Researcher: The target is small nuclear ribonucleoprotein G from Rhodophyta: MAKYLPEMKQWMEKRLSLGLNGNRTVEGTLRGYDQFMNIVLNDCVEVKKDGERRPIGMSVIRGNSILTMETLQRGS

The starting design is a 73-residue minibinder: SQEEMRRVIYGILDFLERHDYGYVIIRKDATLIEIDKPLSPEAREELESFLRENRDTLLEIIENGPVVLDPDQ

The two are predicted to dock like this:
């Protein structure tokens, strides 16, 4: 997870897609992060296995729960 | 304020660590909570009480941003 730290500053206020423990996928706007990859996302959407997208609000996420991370915006 | 928002976010993170949860999802009205596994009644009340005590700051985080969690950023 720490391998994403150099990119996090440029990803502030960008849409991210996070793969979390338990096969959960959350997309949200990056509102904050720290050196441990603890992350605050806002305006989040959960992407369900059947393709349904459910608005969920704000997420506070421990870095150790993050399996994958990618930006949804090119050039961010 | 950034100091208040930071305090609330790290309060939530501390709760997650103490109960071994990975993340929490908070609705815009700060009342609906979703978490990666079922909450015990005691853990739910602890988290809900904390969120109620800090409702104004939570709304600030939800509606405003960004939150500087690492002041050296």
């Amino acid at each position: 997870m720490a391998k994403y730290l150099p990119e996090m500053k440029q990803w502030m206020e960008k849409r991210l897609s996070l793969g979390l423990n338990g096969n959960r996928t959350v997309e949200g706007t990056l509102r904050g992060y720290d050196q441990f990859m603890n992350i605050v996302l806002n305006d989040c959407v959960e992407v369900k296995k059947d393709g349904e997208r459910r608005p969920i609000g704000m997420s506070v996420i421990r870095g150790n729960s993050i399996l994958t991370m990618e930006t949804l915006q090119r050039g961010s | 304020s950034q100091e208040e928002m930071r305090r609330v976010i790290y309060g939530i993170l501390d709760f997650l660590e103490r109960h071994d949860y990975g993340y929490v999802i908070i609705r815009k009205d700060a009342t609906l909570i979703e978490i990666d596994k079922p909450l015990s009644p005691e853990a739910r009340e602890e988290l809900e009480s904390f969120l109620r005590e800090n409702r104004d700051t939570l709304l600030e985080i939800i509606e405003n941003g960004p939150v500087v969690l690492d002041p050296d950023q």

How does it sit?

Modeller: Every structure and binding outcome here is computed, with nothing measured. The binder's first strand pairs backbone to backbone with the target strand bearing Met58 and Val60. Its first helix covers target Val40, Val60 and Arg62, its second helix meets target Met58, and its tail follows target Arg31 through Asp34. Binder Glu34 forms salt bridges with target Arg24 and Arg54.

Researcher: How does the E17D candidate stack up against the start?

Modeller: Roughly level in predicted binding. Binder Glu17, in the first helix, rests against target Arg62. The shorter aspartate forms a salt bridge there, to no evident advantage, so the start remains the running best.

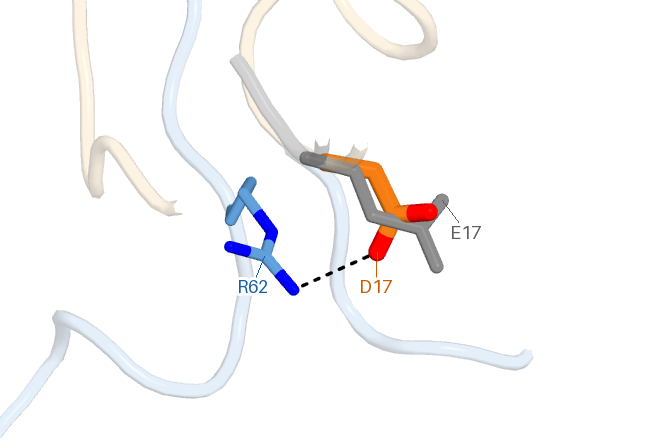
E17D beside target Arg62, with the old side chain gray, the new one orange and the target blue. Dashes in these pictures mark polar contacts in a single prediction; the discussion ignores those that don't recur across predictions.

Researcher: Does L16W compromise recognition of the target?

Modeller: Yes, predicted recognition suffers. Tryptophan touches target Arg62 from the first helix, as leucine does. Binder Glu17 loses its contact with that arginine, while binder Glu34 gains packing against target Arg24. The large ring may crowd the area around Arg62, and leucine stays.

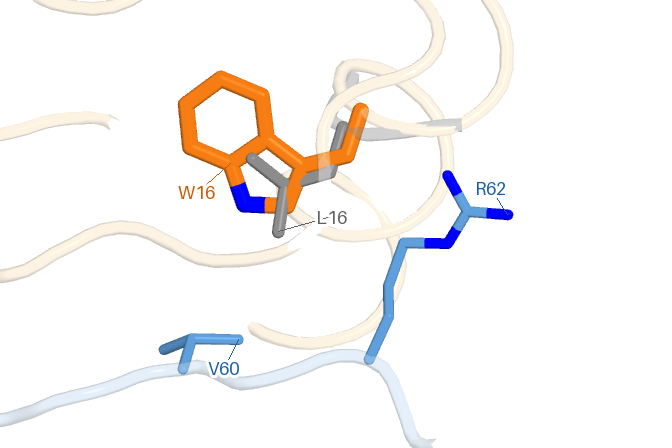
L16W with target Val60 and Arg62.

Researcher: Does I25F retain, exceed or fall short of the running best's binding?

Modeller: It is predicted to exceed it, and becomes the running best. In the binder's first strand, Ile25 reaches only target Ile56, whereas phenylalanine also reaches target Leu20, Arg24, Val26 and Ser59. The broad ring probably covers this largely nonpolar patch more fully. Nearby, binder Tyr23 switches its hydrogen bond from target Arg24 to the backbone of target Asn21, and binder Ile26 gains a backbone bond to target Gly57.

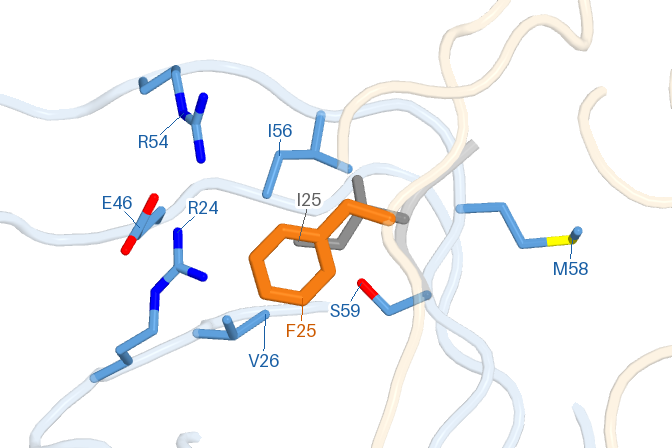
I25F with target residues including Arg24, Val26, Ile56 and Ser59.

Researcher: How does V24W compare with that running best?

Modeller: Behind it in predicted binding, so valine stays. This first-strand position keeps its backbone hydrogen bond with target Val60, but its side chain no longer lies against that residue. Tryptophan may be too bulky to settle where valine does.

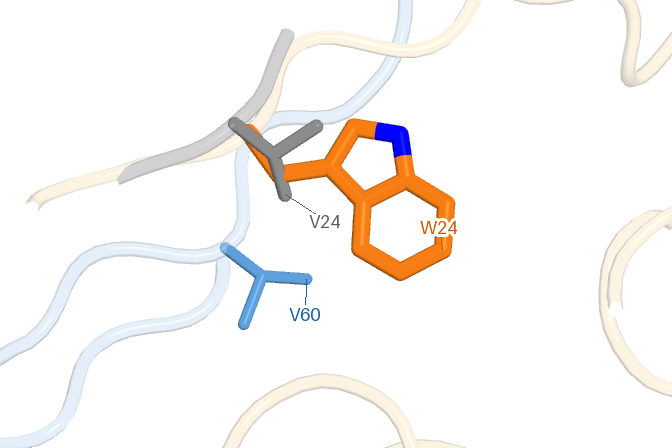
V24W beside target Val60.

Researcher: Does R27A compromise recognition?

Modeller: No, modelled recognition is unaffected. Either side chain in this binder loop only grazes target Gly57, suggesting that the arginine contributes little to the interface. The replacement is not kept.

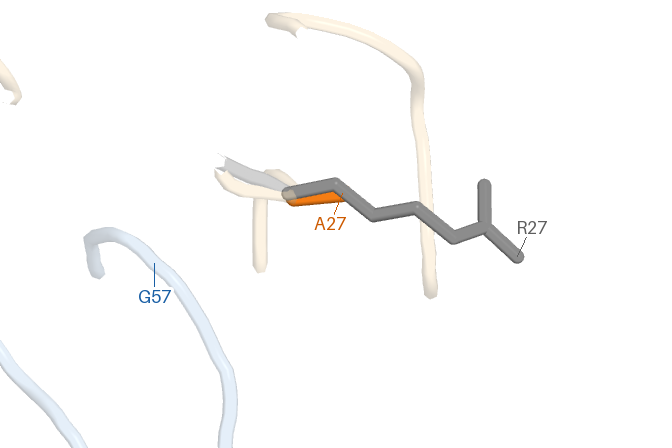
R27A near target Gly57.

Researcher: Does I33L match, exceed or fall short of the running best?

Modeller: It exceeds it in computed binding and is carried forward with I25F. Both isomers lean on target Ile56 from the binder's second strand, and binder Ile26 loses its backbone bond to target Gly57. Leucine's shape may fit more comfortably, but the contacts don't explain the gain.

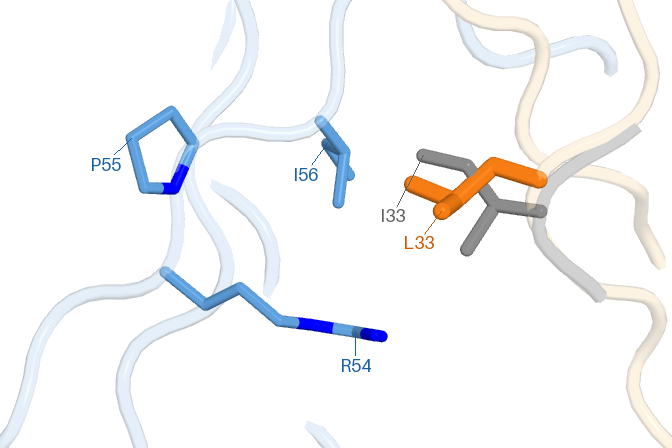
I33L with target Arg54, Pro55 and Ile56.

Researcher: Where does F25E stand against the running best?

Modeller: Behind it, by prediction. Glutamate makes a salt bridge with target Arg24 and a hydrogen bond with target Ser59. It still touches target Ile56, but gives up the ring's packing against target Val26 and Arg24. The polar bonds probably cannot repay that loss and the cost of partly burying a charge. Phenylalanine stays.

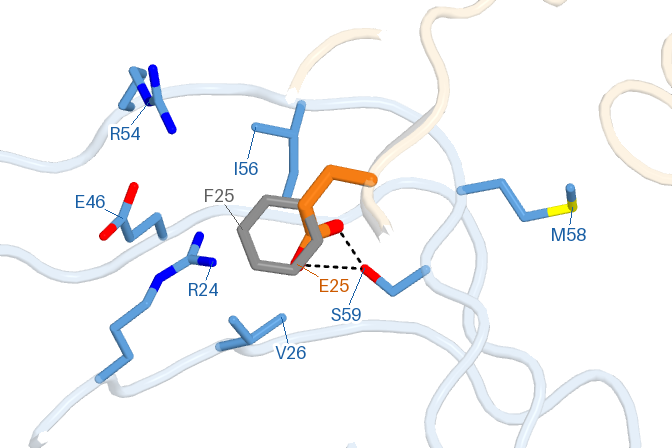
F25E with target residues including Arg24, Val26, Ile56 and Ser59.

Researcher: Is recognition compromised by I26L?

Modeller: No, it is predicted to be unaffected. Leucine preserves this first-strand position's packing and backbone bond with target Met58, and adds a backbone bond to target Gly57. The two nonpolar side chains seem interchangeable here, and isoleucine stays.

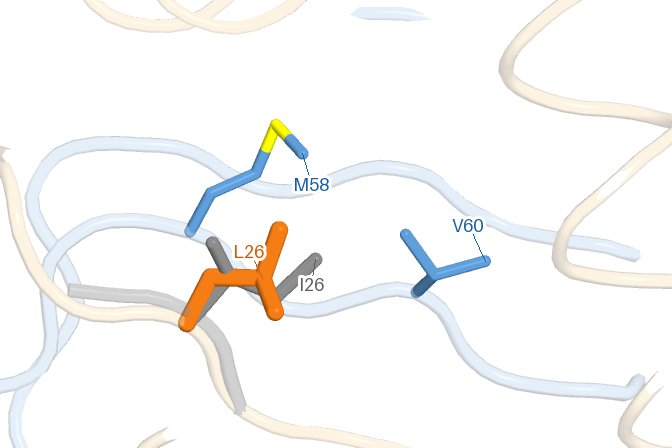
I26L with target Met58 and Val60.

Researcher: And does I26E retain, exceed or fall short of the running best's binding?

Modeller: It falls short in the predictions and is dropped. The backbone bond to target Met58 survives, but the side-chain packing on that methionine goes. Since isoleucine and leucine both serve, the likely problem is placing a charge against a nonpolar surface.

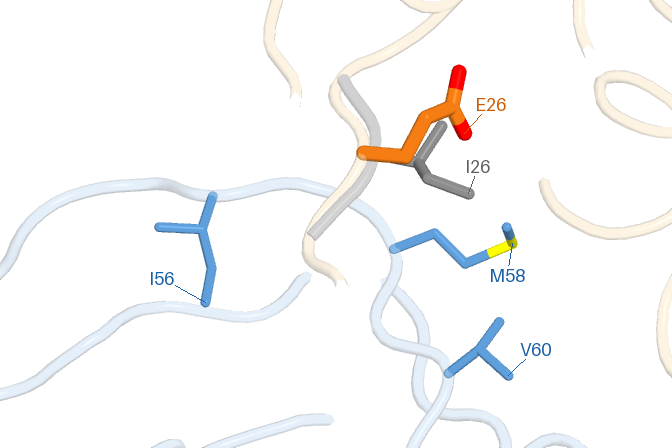
I26E with target Ile56, Met58 and Val60.

Researcher: How does the E17W candidate stack up?

Modeller: Roughly level in modelled binding, leaving the running best unchanged. Tryptophan lies against target Arg62 just as glutamate does, so a negative charge appears unnecessary at this helix position.

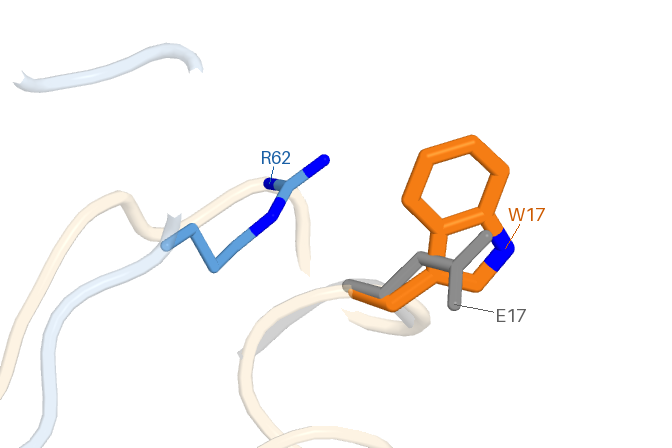
E17W beside target Arg62.

Researcher: Does I9V compromise recognition of the target?

Modeller: No, recognition is expected to hold. The smaller valine still reaches target Val40 from the first helix. At target Met58, contact from binder Leu58 appears as packing from binder Ile26 disappears. Trimming the side chain seems tolerable but brings no gain, so isoleucine remains.

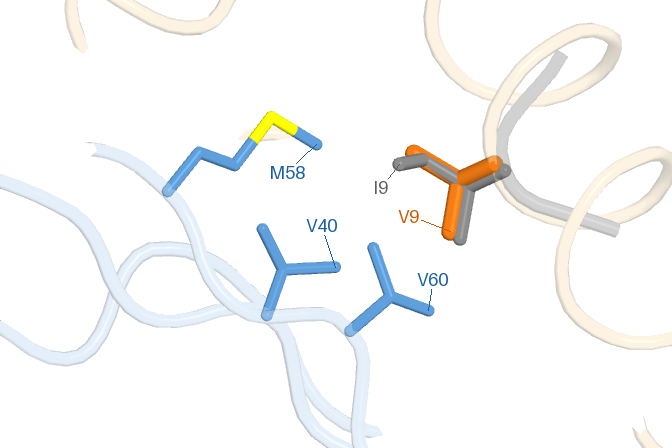
I9V with target Val40, Met58 and Val60.

Researcher: Does I35A equal, exceed or fall short of the running best?

Modeller: It exceeds it in predicted binding, and joins I25F/I33L. This second-strand position hardly reaches target Arg24 with either side chain. Elsewhere, binder Tyr23 gains contact with target Ser65, and binder Val24 loses its packing against target Val60. A smaller residue might let the binder's strands settle differently, though the contacts offer no clear explanation.

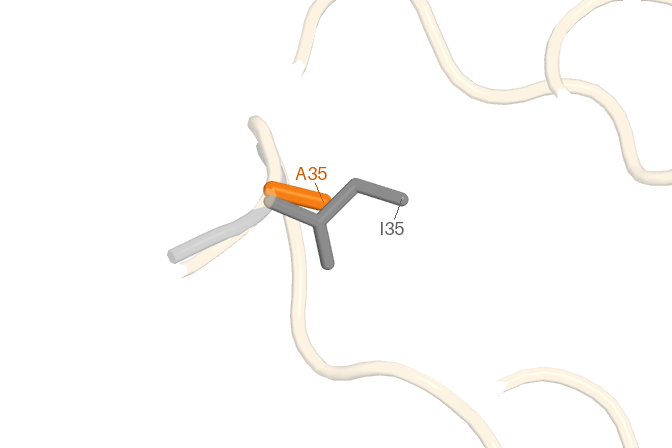
I35A, with no target residue close enough to be drawn.

Researcher: How does N64G fare against this running best?

Modeller: About level, as computed. Binder Asn64, in the second helix, has no lasting contact with the target, while glycine makes a backbone hydrogen bond to target Arg31. That bond brings no evident benefit, and asparagine stays.

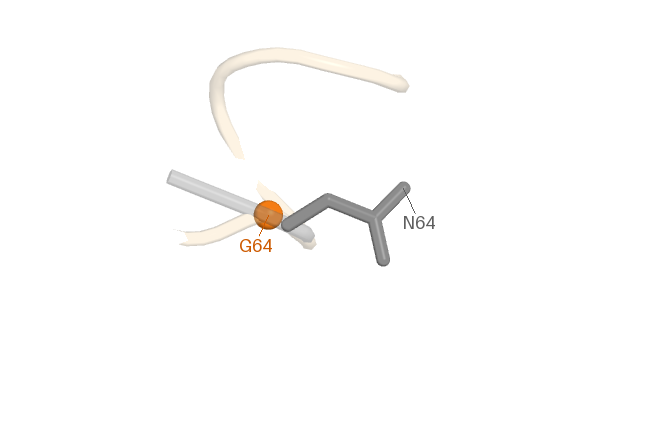
N64G, with no target residue near enough to show.

Researcher: Does G22L compromise recognition?

Modeller: No, predicted recognition is much the same. This binder loop position keeps its backbone pairing with target Arg62. Leucine trades glycine's backbone bond to target Ser65 for packing against target Asn21 and Ser65, perhaps an even exchange. Glycine is kept.

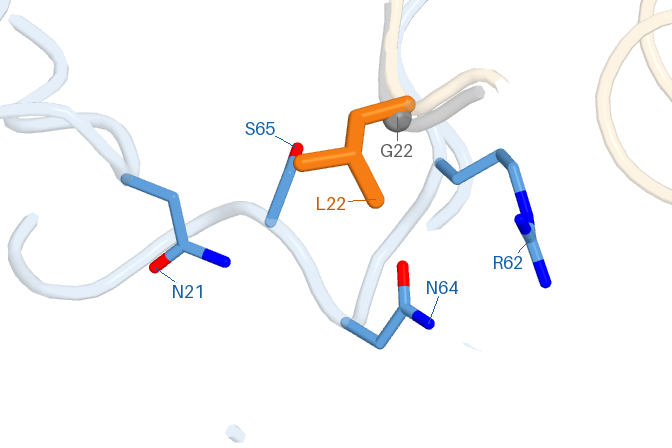
G22L with target Asn21, Arg62, Asn64 and Ser65.

Researcher: Does Y21Q retain, exceed or fall short of the running best's binding?

Modeller: It is predicted to retain it, and is not adopted. This binder loop residue bonds to target Arg62 through its backbone, which glutamine does too. That probably explains why the side chain matters little.

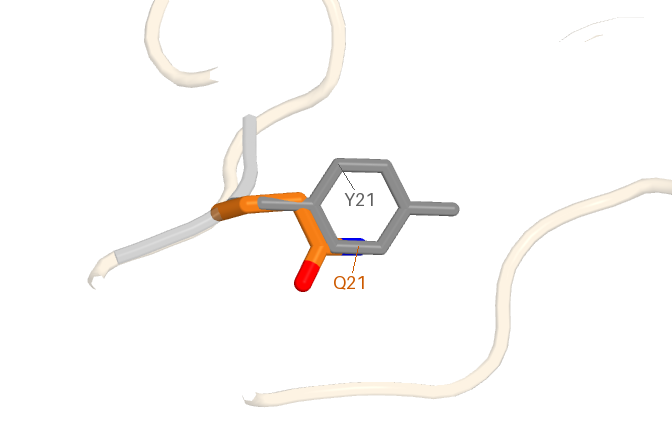
Y21Q, with no target residue within drawing distance.

Researcher: How does F25Y compare with the running best?

Modeller: Roughly level in predicted binding. Tyrosine keeps the ring against target Val26 and Ile56 and adds a hydrogen bond to target Glu46, while losing packing against target Arg24 and Ser59. Both aromatic residues reach Val26, unlike isoleucine or glutamate, which suggests that the ring's coverage is what counts. Phenylalanine stays.

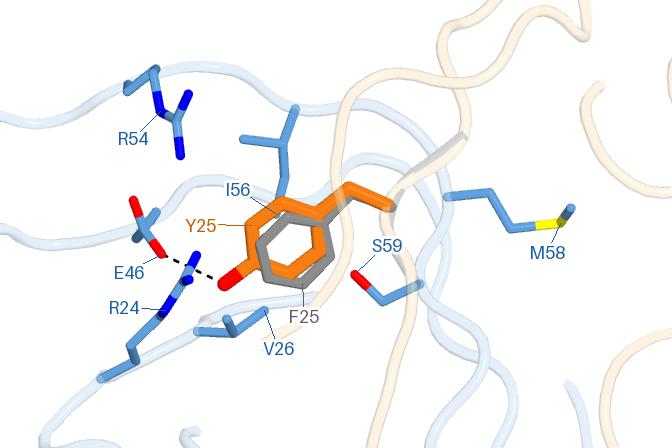
F25Y with target residues including Val26, Glu46 and Ile56.

Researcher: Does E17K compromise recognition of the target?

Modeller: No, computed recognition is unaffected, and glutamate remains. Lysine lies along target Arg62 despite their like charges. With glutamate, aspartate, tryptophan and lysine all comparable, this helix position appears indifferent to charge and size.

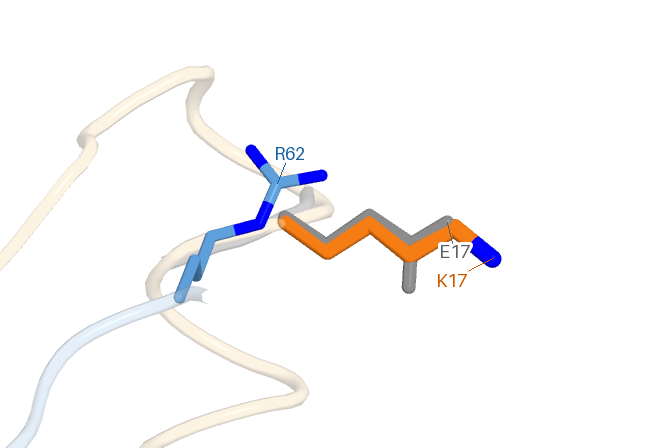
E17K beside target Arg62.

Researcher: Which candidate ranks highest overall?

Modeller: I25F/I33L/I35A, whose predicted binding is far better than the start's, with a confidently modelled interface: SQEEMRRVIYGILDFLERHDYGYVFIRKDATLLEADKPLSPEAREELESFLRENRDTLLEIIENGPVVLDPDQ

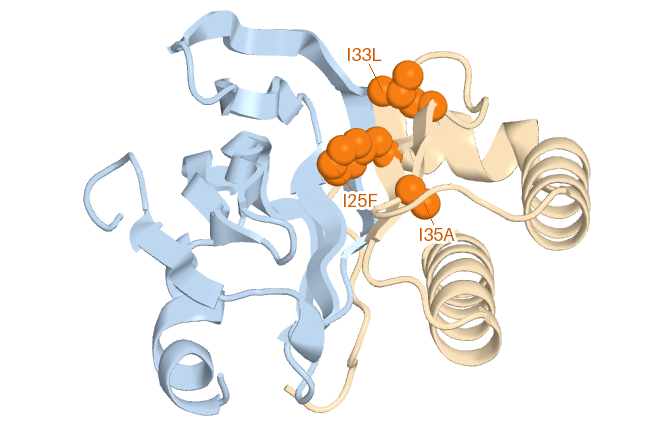
The final complex, with the target pale blue, the binder pale orange and the I25F/I33L/I35A side chains as orange spheres.

Researcher: What does this target want from a binder?

Modeller: The predictions favor backbone pairing from binder positions 22, 24 and 26 to target Arg62, Val60 and Met58, surrounded by well-fitted nonpolar side chains. On the binder, that means phenylalanine or tyrosine at 25 over target Val26 and Ile56, isoleucine or leucine at 26 against target Met58, and a compact valine at 24. They also prefer leucine at 33 and alanine at 35 to isoleucine, for less clear reasons.

Binder Ile9, Ile12 and Leu13 cover target Val60, binder Tyr23 rests on target Leu20 and Ile61, and binder Glu34 keeps its salt bridges. Of these, only position 9 is varied, and it accepts valine.

The predictions disfavor glutamate at binder positions 25 and 26 and tryptophan at 16 and 24, whereas 17, 21, 22, 27 and 64 tolerate the replacements tried. An added hydrogen bond or salt bridge is not enough by itself to expect tighter binding.